Scientist: The target is a DUF309 domain-containing protein from Paenibacillaceae.

Target sequence: METFNYPETYVTFLVEFNGTRDYFECHELLEDYWKSHPGDALADTWVGLIQIAVASYHYRRGNSQGAVKMFRKSLERLLPERLEQLGLNGDGLMRIVEAKLSELEQGASFRDIILPILDQRLLDRCMQHCSSRNIIWGAKSPHDEELLHRHKLRDRSDVIEARAAAIAVRKSGGAGSGGPS

Starting minibinder: MSLEEIIRILRRWYRFKQFVVFELAFTPEEVEEDPGRDGPIYQAIRENYGERLAEEYLEARREYRELLQ

All structures and outcomes here are computed predictions, not measurements.

The first step is L3I in the binder's first helix. What does Leu3 touch?

Colleague: The starting design has no reliable pose, so its contacts are unknown. The mutation is predicted to leave binding about the same, with the pose still uncertain. The starting design remains the incumbent.

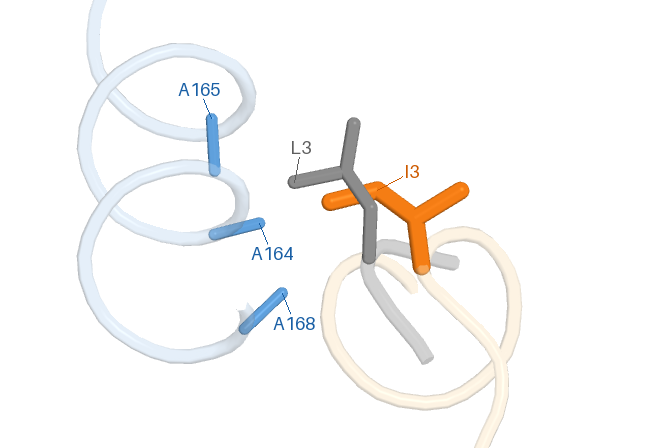
L3I near target Ala164, Ala165 and Ala168, with the old side chain gray, the new one orange and target residues blue. These views use one predicted model apiece and draw its polar contacts as dashes; the description keeps to bonds found in a majority of the models.

Scientist: What about L3K with F22V, in the same helix?

Colleague: The pair is predicted to diminish binding and is dropped. Without a trustworthy pose before or after, contacts cannot explain why.

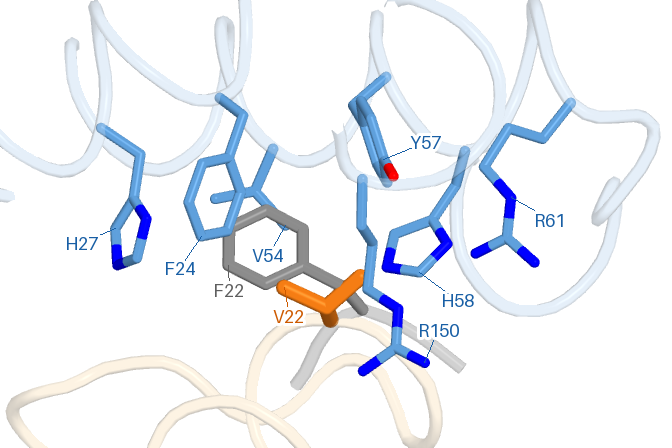
F22V near target Phe24, His27, Val54 and Tyr57.

Scientist: And L10W with E23W, also in that helix?

Colleague: These tryptophans are predicted to diminish binding. The pose stays unresolved, and the incumbent stands.

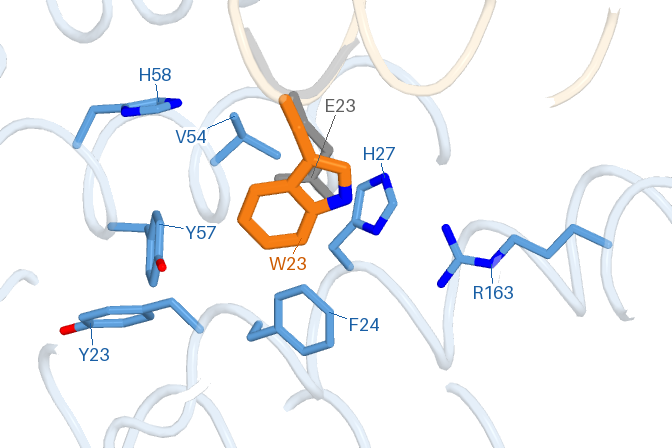
E23W near target Phe24, His27 and His58, with the old binder laid onto the new pose.

Scientist: What does Y64Q do in the fourth helix?

Colleague: Predicted binding is essentially unchanged, again without dependable contacts. Tyr64 stays.

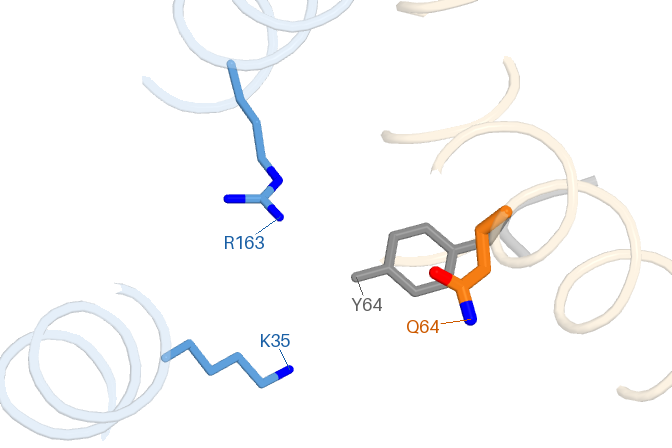
Y64Q near target Lys35 and Arg163.

Scientist: Suppose L3I returns alongside P28V, in the second helix?

Colleague: Together they are predicted to boost binding greatly, giving a new incumbent with a credible pose. Binder Ile3 rests against target Ala164 and Ala165, while binder Val28 nestles among target His27, Glu31, Trp34 and Ile50. Since L3I alone changes little, P28V probably matters more, though the two may cooperate. Valine offers a branched nonpolar side chain and restores the backbone NH that proline lacks.

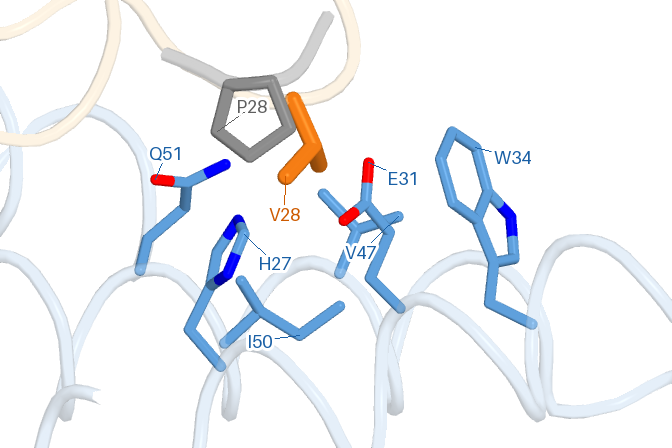
P28V near target His27, Glu31, Trp34 and Ile50.

Scientist: Next come V20L, V21K and E32H. What do the old residues do?

Colleague: Binder Val20 has no consistent partner. Binder Val21 lies against target Val54 and makes a backbone hydrogen bond with target His58, and binder Glu32 forms a salt bridge with target Lys35.

The trio is predicted to boost binding and becomes the incumbent. Leu20 still has no regular partner. Lys21 keeps the backbone bond, lies along and hydrogen-bonds to target His27, and pairs with target Glu31, which binder Lys17 releases. His32 leans on target Trp34, and binder Ile7, Arg11 and Tyr14 gain contacts too. Lysine's reach and charge plausibly suit this polar patch, but no mutation can be credited separately.

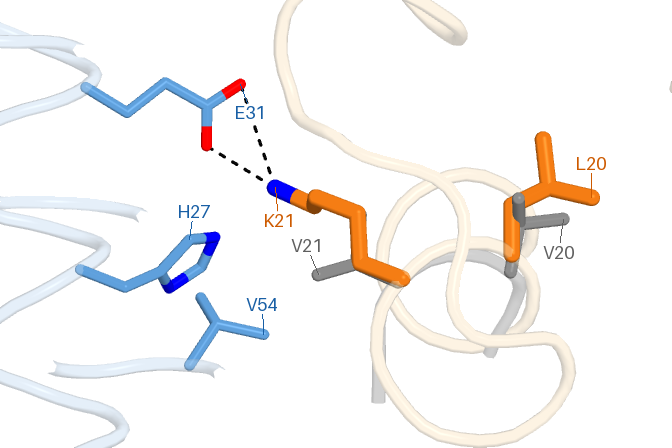
V21K and V20L with target His27, Glu31 and Val54.

Scientist: What about E30P, in the second helix?

Colleague: Binder Glu30 forms a salt bridge with target Lys69. Proline is predicted to diminish binding sharply, so Glu30 stays. The pose becomes unreliable, perhaps because proline both removes the charge and strains the helix.

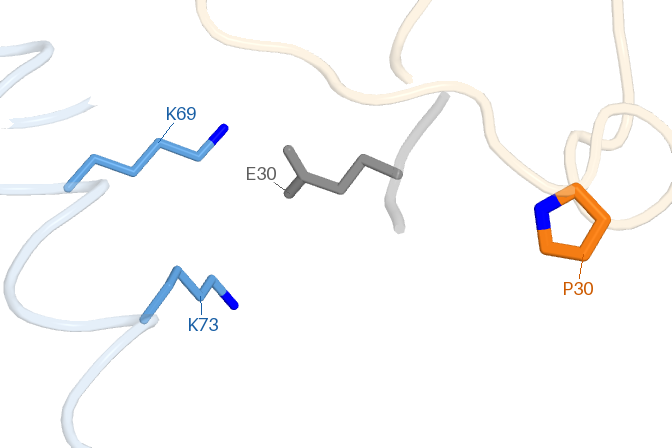
E30P near target Lys69 and Lys73, with the variant laid onto the earlier design's pose.

Scientist: How do L10N, F22L and F26Y fare together?

Colleague: Binder Leu10 sits against target Ile160, Arg163, Ala164 and Ile167, and binder Phe22 against target Phe24, His27, Val54, Tyr57 and His151. Phe26, in a binder loop, only grazes target Lys69 and Met70.

The combination is predicted to diminish binding greatly and is discarded. Asn10 hydrogen-bonds to the backbone of target Ile160 but loses Ala164 and Ile167. Leu22 loses target His27, and Tyr26 remains peripheral. Poorer nonpolar packing is a likely cause, though the effects cannot be separated.

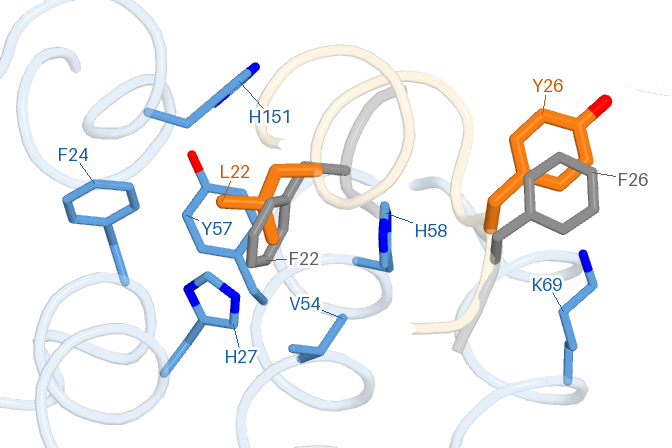
F22L and F26Y with target Phe24, His27, Val54, Tyr57 and Lys69.

Scientist: And E23P with L68M?

Colleague: Binder Glu23 forms salt bridges with target Arg61 and Lys152, and both touches and hydrogen-bonds to target His151. Binder Leu68 merely brushes target Arg163 and Arg170.

This pair is predicted to diminish binding severely and is not kept. No dependable pose remains. Losing the glutamate's network could explain that, although proline's rigidity or Met68 may contribute.

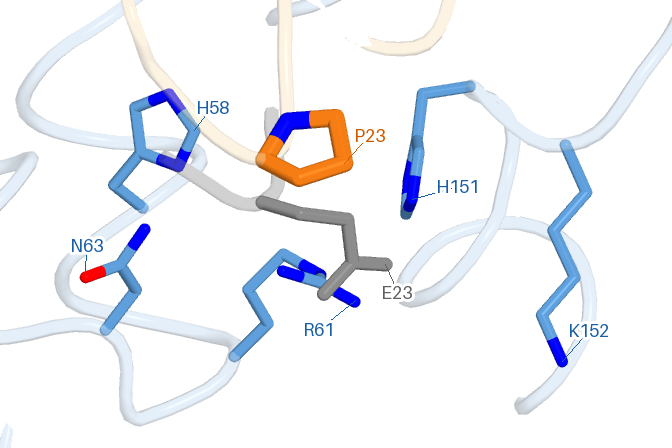
E23P near target Arg61, His151 and Lys152.

Scientist: What happens with L10M and Y14K?

Colleague: Binder Leu10 covers the patch from target Ile160 to Ile167. Binder Tyr14 hydrogen-bonds to target Glu28 and rests against it, Arg156 and Ile160.

A large drop in binding is predicted, so the incumbent holds. Met10 retains only target Arg163 and Ala164. Lys14 forms a salt bridge with target Glu28 and still meets Ile160, but loses Arg156. Binder Ile7 and Arg11 also lose contacts. These flexible replacements may seat the helix less snugly than leucine and an aromatic ring.

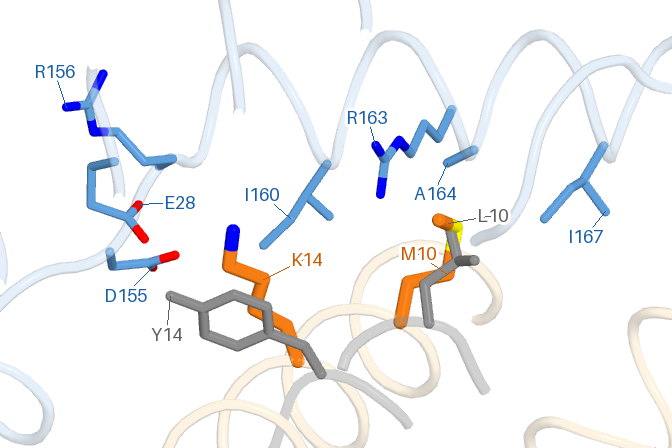
Y14K and L10M with target Glu28, Arg156, Ile160 and Ala164.

Scientist: Binder Lys17 sits near another positive charge, target Lys35. What does K17Q do?

Colleague: It is predicted to diminish binding, and Lys17 stays. Gln17 replaces the repulsion with a hydrogen bond to target Lys35, so the contacts don't explain the loss. Possibly the lysine's attraction to target Glu31, its earlier partner, still counts.

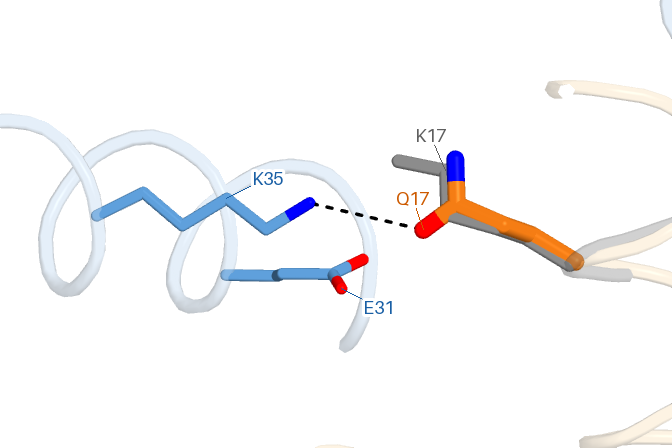
K17Q near target Glu31 and Lys35.

Scientist: What about E23A alone?

Colleague: Binder Glu23 engages target Arg61, His151 and Lys152. Alanine is predicted to diminish binding greatly and is set aside. It only skims target His58, Arg61, Asn63 and His151. Because alanine suits helices, the loss probably reflects the missing carboxylate at this positively charged site.

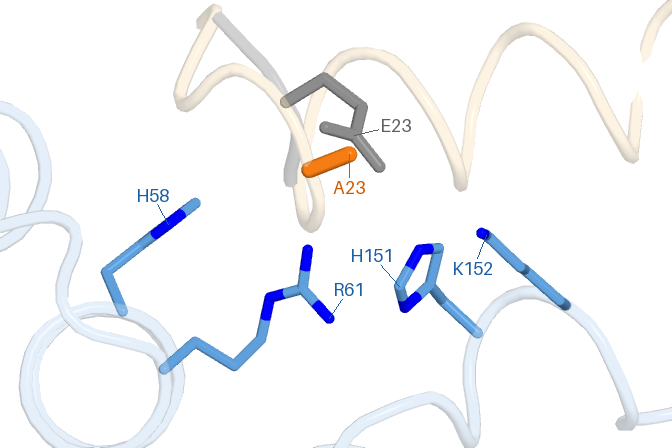
E23A near target His58, Arg61, His151 and Lys152.

Scientist: And F26L, where the binder's ring just grazes target Lys69 and Met70?

Colleague: It is predicted to diminish binding steeply, so Phe26 remains. Leu26 makes the same faint contacts, which cannot explain the drop. Elsewhere, binder Tyr14, Glu23 and Thr27 lose packing against target Glu28, His151 and Gln51, respectively. Phenylalanine may support the binder's own loop shape.

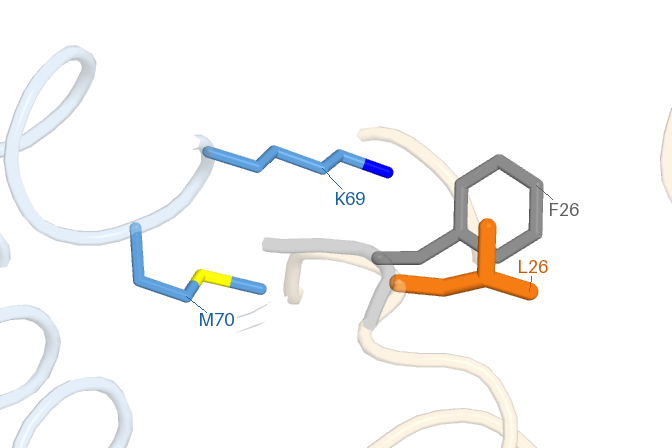
F26L near target Lys69 and Met70.

Scientist: How about Q18R with A25G?

Colleague: Binder Gln18 lies against target Phe24, and Ala25, in the binder's loop, makes a backbone hydrogen bond with target Lys69.

The pair is predicted to diminish binding greatly, leaving the incumbent in place. Gly25 keeps that bond, while Arg18 moves to target His151, touching it and hydrogen-bonding to its backbone. Binder Tyr14 abandons target Glu28 and Arg156 for a hydrogen bond with Arg163. Arginine may displace the tyrosine, or glycine may loosen the loop.

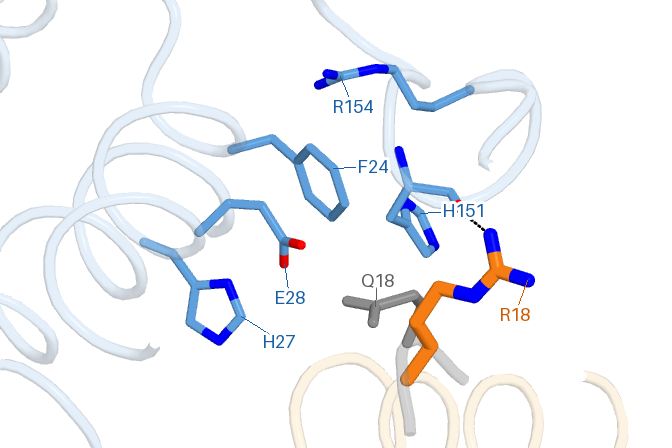
Q18R near target Phe24, Glu28 and His151.

Scientist: What does R61L do in the binder's fourth helix?

Colleague: The binder's Arg61 has no persistent contact with the target. Leucine is predicted to boost binding and joins the incumbent. It has no lasting contact either, but binder Lys17 regains its salt bridge with target Glu31. The benefit is presumably indirect, perhaps through better packing within the binder.

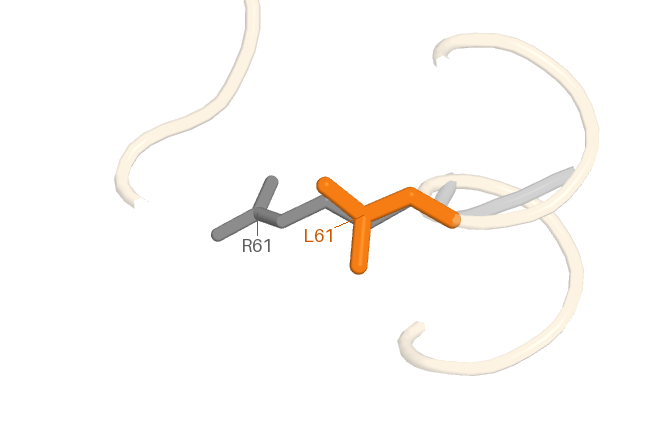
R61L, with no target residue close enough to be drawn.

Scientist: Which design is best overall?

Colleague: The one carrying L3I, V20L, V21K, P28V, E32H and R61L, which is predicted to bind far better than the start, with a confidently modelled interface.

Final sequence: MSIEEIIRILRRWYRFKQFLKFELAFTVEEVHEDPGRDGPIYQAIRENYGERLAEEYLEALREYRELLQ

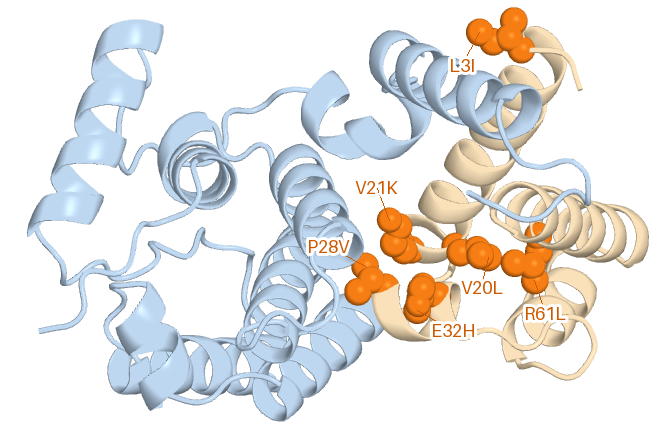
The final complex, with the target pale blue, the binder pale orange and side chains that differ from the start as orange spheres.

Scientist: So what does this target want from a binder?

Colleague: The predictions favor branched nonpolar side chains at binder positions 3, 6, 7 and 10, along the target helix from Ile160 to Ala168. They favor binder Tyr14 against target Glu28 and Ile160, binder Phe22 among target Phe24, Val54 and Tyr57, and binder Val28 beside target Trp34 and Ile50. Several of these preferences rest on modelled contacts or combined mutations.

They also favor complementary charges: binder Lys17 and Lys21 near target Glu31, binder Glu23 at target Arg61 and Lys152, and binder Glu30 at target Lys69. Phe26 and Leu61 seem to help the binder indirectly.

The predictions argue against proline at binder positions 23, 28 and 30, against removing those glutamates, and against trading snug packing for an added polar contact.